Editing a nanobody against a DUF192 domain-containing protein

The target is a DUF192 domain-containing protein from a Syntrophomonadaceae bacterium: MKSRHYAAISSKNINIGDRIATAGKFWDRFRGLLGRPGLEEGEGLLISPCWSIHCFGMKFAIDAIFLDEDFRVVSIHPDMKPGAMASNRKARCVLELKAGEAARHNIQVGEPLIIEPSTR

The starting nanobody binder, numbered sequentially like the target, is: EVQLVESGGGLVQPGGSLRLSCTTSTSIFNFIGMGWYRQAPGKQRELVASIYRGGITVYADSMKGRFTISRDNARNTVFLEMNNLTTEDTAVYYCNALSMTGDGDLRRYWGQGTQVTVSS

All structures here are predicted, and every verdict on binding is computed from them rather than measured.

Following M to L at position 100 and R to Q at position 108, how does the binder compare with the starting reference? It is predicted to bind far worse. In the binder's CDR3 loop, position 100 moves from target L46 to S48, and neutral Q108 rests on target P117, giving up arginine's salt bridge to target E116. Binder Y52 also loses E116, so a looser hold on that glutamate may be the cost.

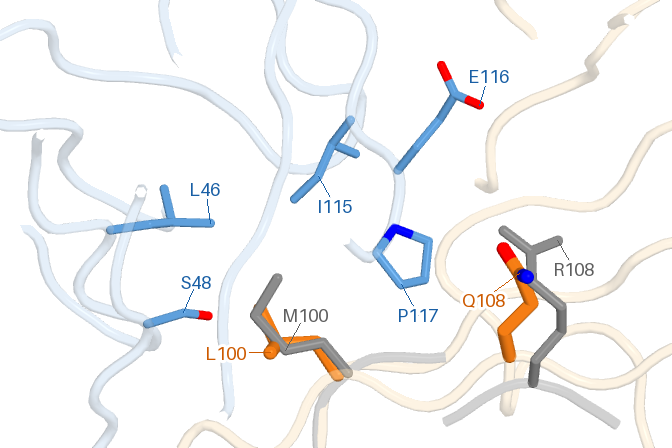
M to L at position 100 and R to Q at position 108 near target L46, S48 and E116, with old side chains gray, new ones orange and target residues blue. Throughout, dashed lines are the polar contacts of just the one model drawn; a bond that most other predictions lack is treated as absent in the text.

Y to R at position 52, L to Y at 98, D to S at 103 and G to L at 104: keep or toss? Toss; predicted binding worsens greatly. Binder Y52 and L98 both touch target E116 in the reference, but the mutant cannot be placed reliably, so its contacts are unknown.

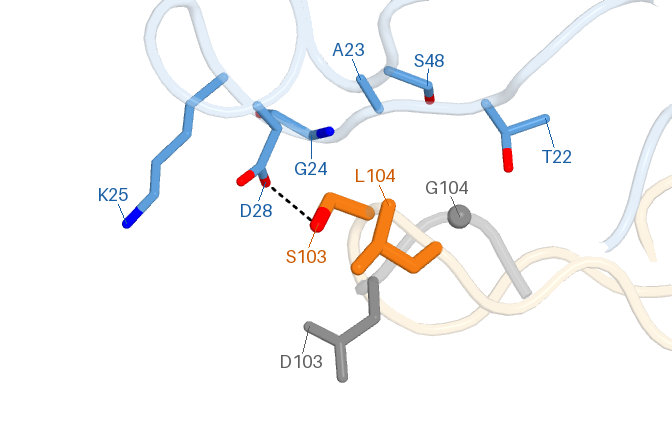
D to S at position 103 and G to L at 104, near target T22 to K25.

Does the mutant with G to H at position 104 and L to R at 106 bind less well than the reference? Yes, far less well in the prediction, with no dependable pose. Binder L106 lies against target A7, I115 and P117, a nonpolar patch that probably suits a charge poorly.

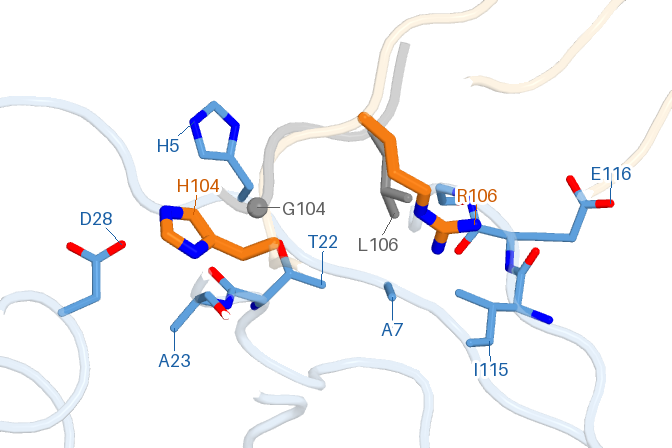
G to H at position 104 and L to R at 106, laid onto the reference pose near target A7, T22 and P117.

Might G to R at position 54 and G to A at 104 make this a weaker binder? Yes, a much weaker one is predicted. Binder R54, in CDR2, gains salt bridges to target E69 and D70, while binder A104 keeps the backbone hydrogen bond to target T22. Binder I32, Y52 and R53 lose contacts, but the balance does not clearly explain the drop.

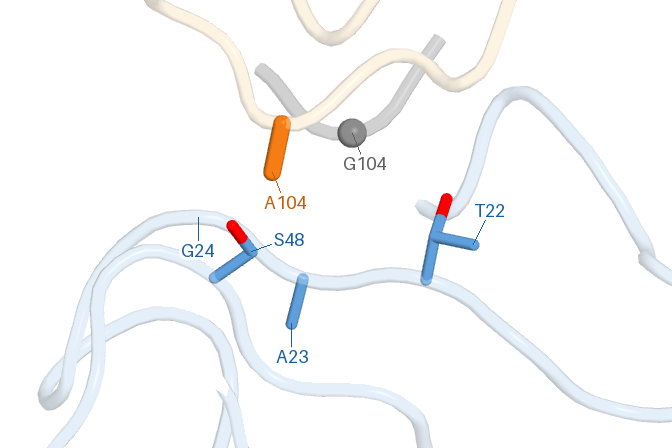
G to A at position 104, near target T22 and A23.

Up, down, or flat: binding after Y to R at position 52 and R to G at 108? Down, as modelled. The pose shifts, and binder R52 reaches the backbone of target D70 and L113. Both edited positions lose their bonds to target E116, a plausible cause.

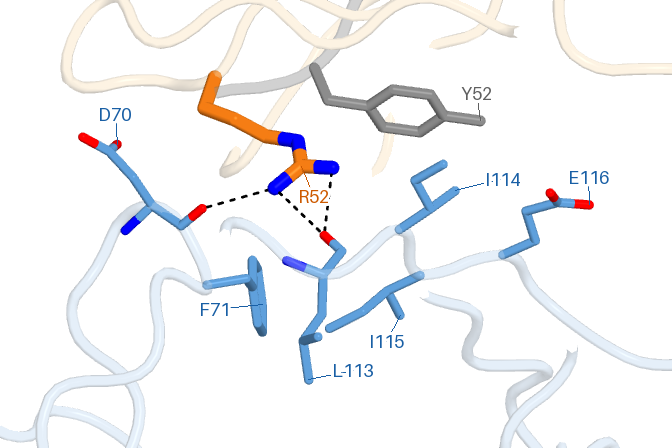
Y to R at position 52, near target D70, L113 and E116.

What is the call on G to R at position 54 and D to Y at 103: keep, cut, or indifferent? Cut; predicted binding falls steeply. In the reference, binder G54 bonds through its backbone to target R72, and binder D103 only grazes the target. The mutant's placement is too uncertain to offer an explanation.

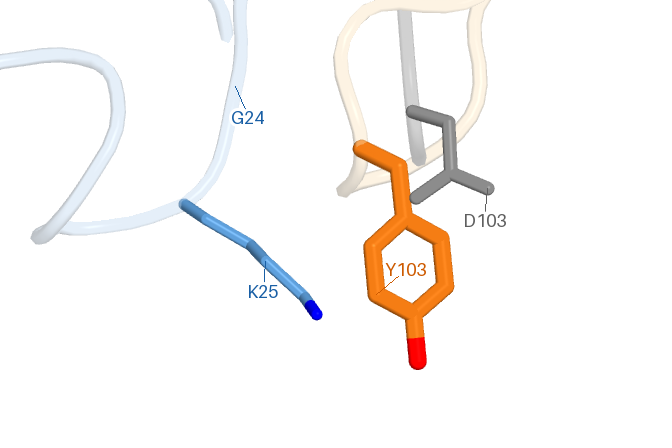
D to Y at position 103, near target G24 and K25.

Following G to H at position 54, M to T at 100, G to N at 104 and L to P at 106, how does the binder compare? It is predicted to bind far worse, and no clear pose emerges. Shortening binder M100 and L106 may sacrifice nonpolar packing, and proline restricts the backbone.

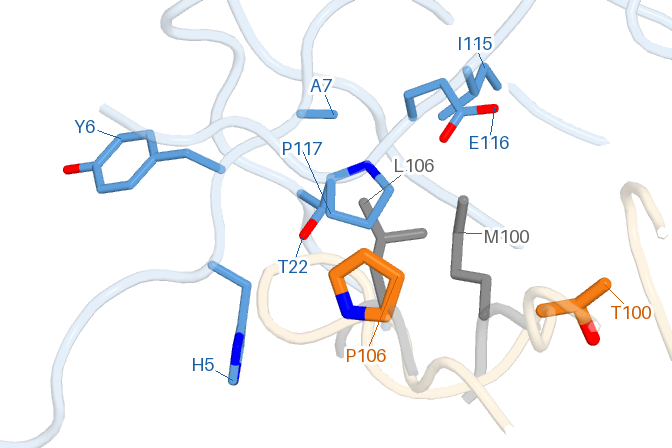
M to T at position 100 and L to P at 106, laid onto the reference pose near target A7, T22 and P117.

G to R at position 54, I to T at 56, M to L at 100 and D to Y at 103: keep or toss? Keep; predicted binding improves, and this mutant becomes the reference. Binder R54 forms a salt bridge with target E69. Where binder I56 only packs against target P112 and I114, threonine, with its hydroxyl, hydrogen-bonds to target D70 and R72. Binder L100 meets target S48, and binder Y103 meets target F26. Only T56 is absent from the earlier losing mutants, but the gain may need the combination.

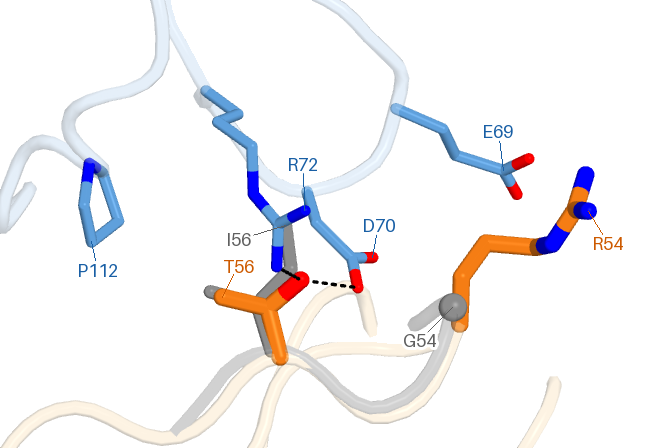
G to R at position 54 and I to T at 56 near target E69, D70 and R72, with the old binder laid onto the new pose.

Does the mutant with I to Q at position 32 and L to A at 106 bind less well? Yes, far less well by prediction. Binder Q32, in CDR1, largely loses isoleucine's packing on target F71, and binder A106 no longer reaches target A7 or P117. New backbone bonds to target R4 and Y6 apparently cannot compensate.

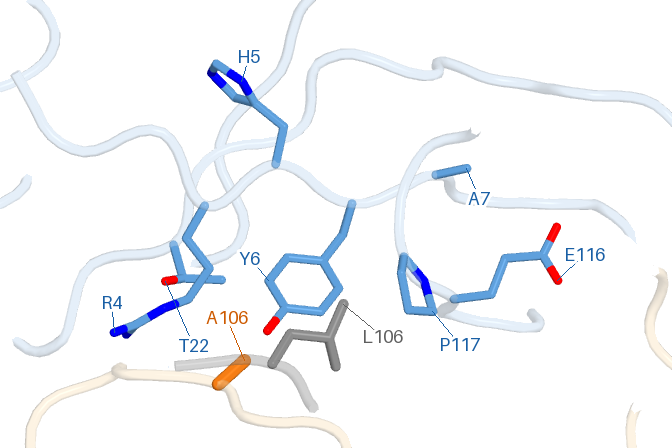
L to A at position 106, near target Y6, A7 and P117.

Might I to Y at position 32, L to R at 98, Y to R at 103 and L to I at 106 weaken the binder? Yes, it is predicted to be weaker. Binder Y32 retains target F71, but binder I106 loses target A7. Both arginines merely brush the surface, so lost packing on target I115, P117 and F26 may contribute.

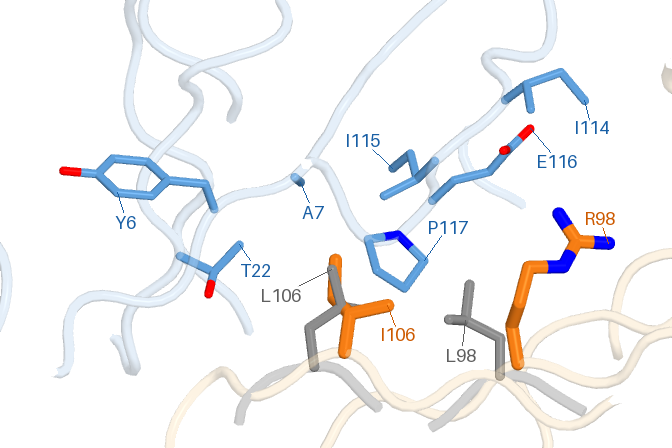
L to R at position 98 and L to I at 106, near target A7, I115 and P117.

Up, down, or flat: binding after G to D at position 102 and R to Q at 108? Up, as computed, and both edits join the reference. Binder D102 keeps its backbone bond to target K25 and adds packing on target K25 and P49, which glycine has no side chain to supply. Binder R108 already lacks its salt bridge here, so glutamine may cost little while preserving contact with target P117.

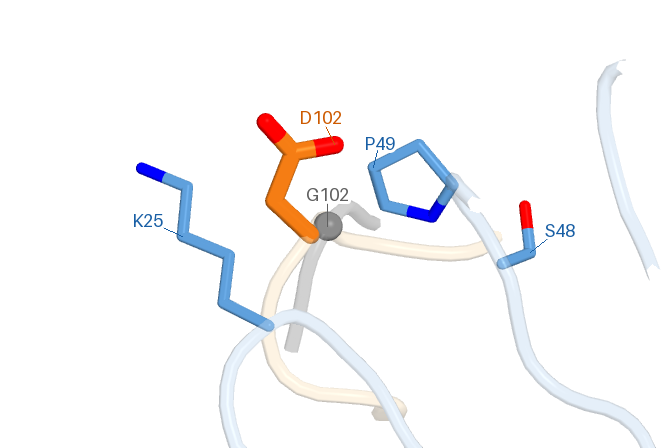
G to D at position 102, near target K25 and P49.

Keep, cut, or indifferent on R to L at position 53, V to I at 58, L to F at 100 and L to M at 106? Cut; predicted binding worsens sharply. Binder L53 cannot make arginine's salt bridge to target E69, and binder M106 loses target H5 and T22. These losses seem likelier causes than binder I58 or F100, which preserve their packing.

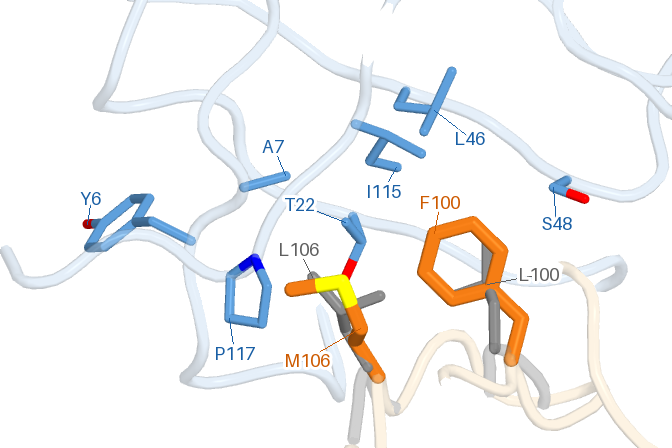
L to F at position 100 and L to M at 106, near target A7, T22 and L46.

Following T to D at position 56, D to T at 102, D to E at 105 and L to E at 106, how does the binder compare? Its predicted binding is far worse, with no trustworthy pose. Judging from the reference, binder D56 could repel target D70, and binder E106 would bring charge against nonpolar target A7 and P117.

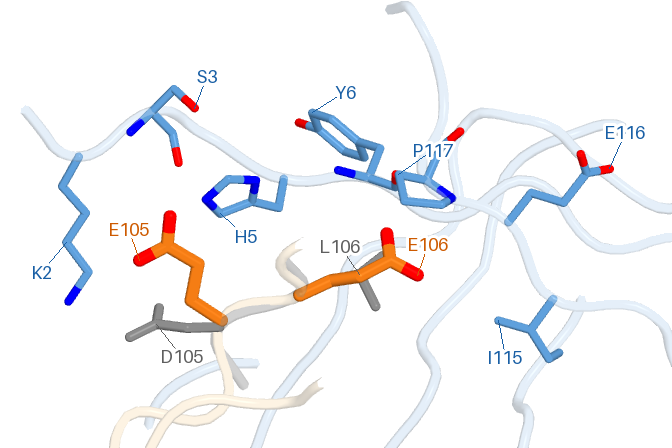
D to E at position 105 and L to E at 106, laid onto the reference pose near target H5 and P117.

Y to A at position 52 and T to I at 101: keep or toss? Toss; modelled binding is much worse. Binder Y52 touches target F71 and hydrogen-bonds to the backbone of target L113 and I115, whereas alanine reaches only target D70. Binder position 101 makes little contact either way, though its neighbors lose their hold on target T22 and K25.

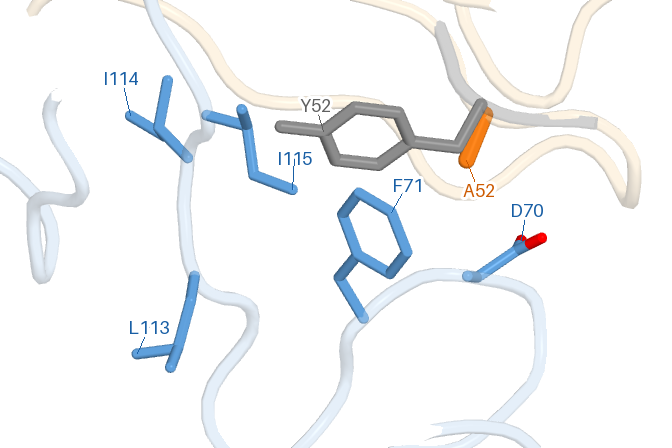
Y to A at position 52, near target F71, L113 and I115.

Does the mutant with Y to F at position 52, V to I at 58, G to Q at 104 and D to T at 105 bind less well? Yes, a large loss is predicted. Phenylalanine lacks the hydroxyl that binder Y52 can offer the target backbone, but the pose is unresolved, leaving the cause open.

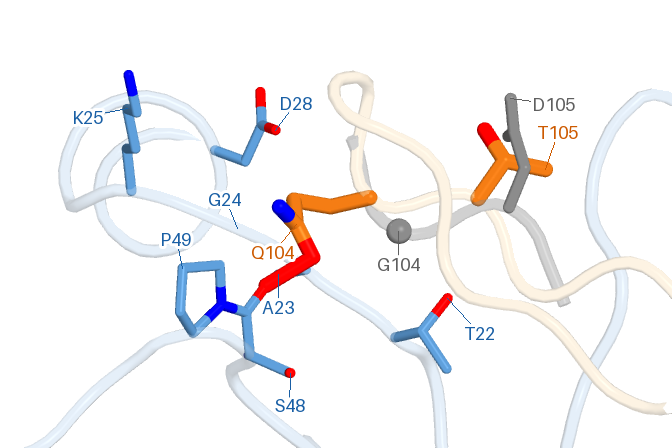
G to Q at position 104 and D to T at 105, near target T22 to K25.

Might R to K at position 54 and G to N at 104 make a weaker binder? Yes, weaker by prediction. Binder K54 preserves arginine's contacts, and binder N104 adds contacts with target A23 and G24. However, binder L100 and D102 lose some of theirs, suggesting that the added side chain displaces the loop.

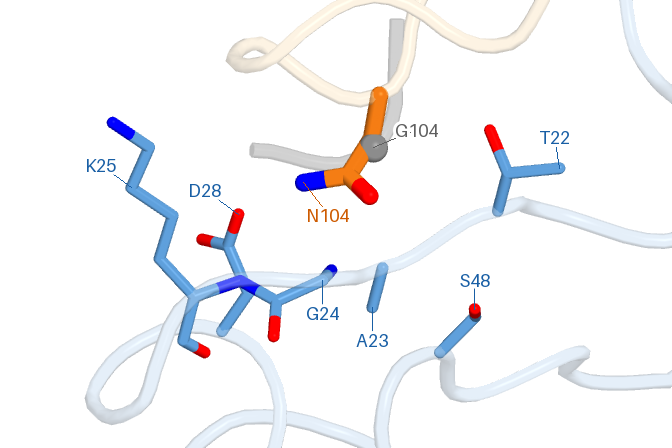
G to N at position 104, near target T22, A23 and G24.

Up, down, or flat: binding after Y to R at position 52, V to W at 58, D to F at 102 and G to N at 104? Far down, as modelled. Binder R52 loses target F71 and I115, binder W58 trades target P112 for N13, and binder F102 loses target P49 and the backbone bond to target K25. Both CDR2 and CDR3 seem to fit less well.

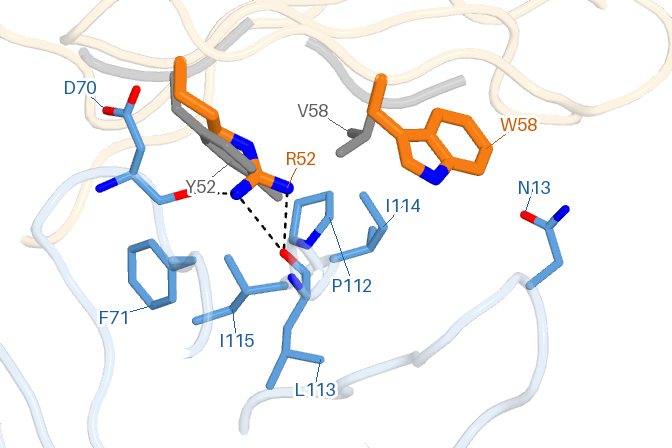
Y to R at position 52 and V to W at 58, near target N13, F71 and I114.

What is the call on F to L at position 29 and G to S at 33: keep, cut, or indifferent? Keep; predicted binding improves, making this the reference. Neither CDR1 position touches the target consistently, before or after. Binder L47 and L98 gain packing on target E116 while other contacts disappear, so the contacts leave the gain unexplained.

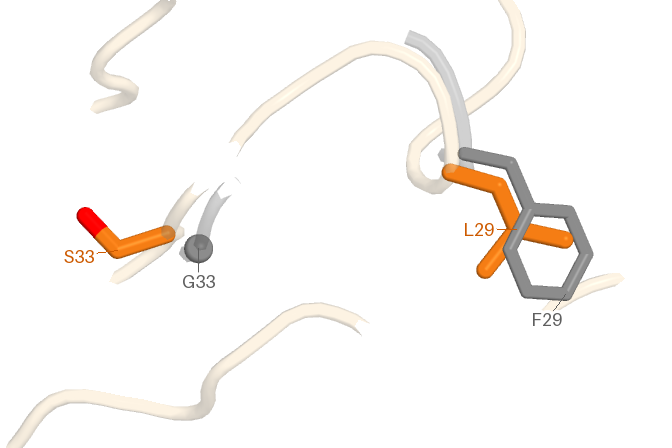
F to L at position 29 and G to S at 33, with no target residue near enough to draw.

Following G to A at position 55 and Y to L at 59, how does the binder compare with the reference? It is predicted to bind worse. Binder A55 keeps the backbone bond to target D70, but binder L59 loses the one to target N13. Reduced packing on target E116 may also matter.

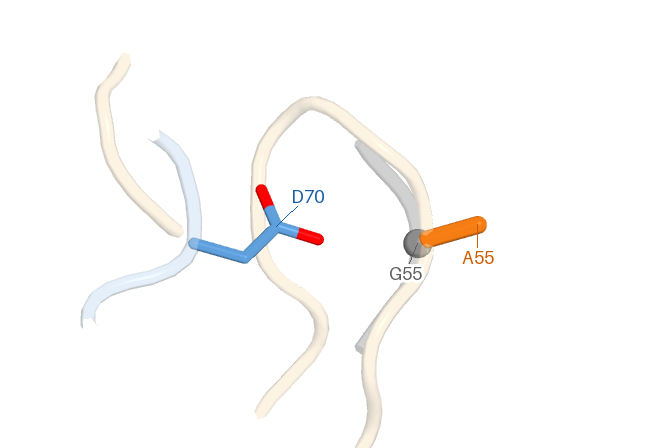
G to A at position 55, beside target D70.

The best design carries L29, S33, R54, T56, L100, D102, Y103 and Q108. It has a confidently modelled interface and is predicted to bind far better than the start: EVQLVESGGGLVQPGGSLRLSCTTSTSILNFISMGWYRQAPGKQRELVASIYRRGTTVYADSMKGRFTISRDNARNTVFLEMNNLTTEDTAVYYCNALSLTDYGDLRQYWGQGTQVTVSS

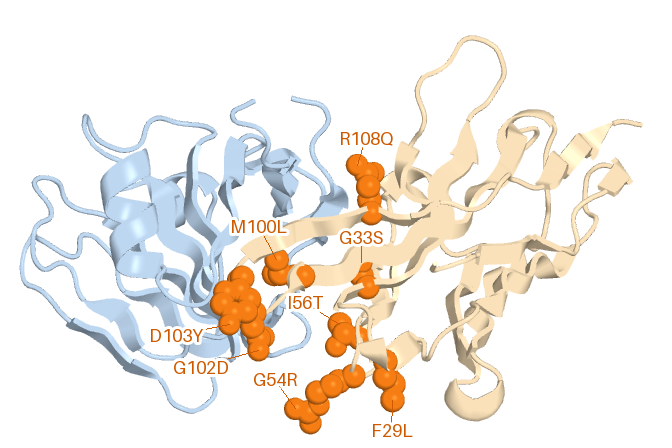
The final complex, with the target pale blue, the binder pale orange and side chains that differ from the start as orange spheres.

What does this target want from a binder? Every mutant combines edits, so lessons about single positions are inferences. Around target E69, D70 and R72, the predictions favor a polar CDR2, with arginines at binder positions 53 and 54 and a small hydroxyl side chain at 56. They favor tyrosine at binder position 52, which both packs on target F71 and bonds to the target backbone.

They also favor nonpolar packing: binder I32 on target F71, binder V58 on target P112 and I114, binder L98 along target I115 to P117, and binder L106 on target A7 and T22. Binder L100 adds packing on target T22 and S48, binder D102 and Y103 hold target K25, and the binder's framework residues Y37 and L47 cover target E116.

The predictions disfavor mutants that replace binder Y52, G104 or L106, put an acid beside target D70, or bring charge onto the nonpolar patches. An added contact appears to be worth little when neighboring residues lose theirs.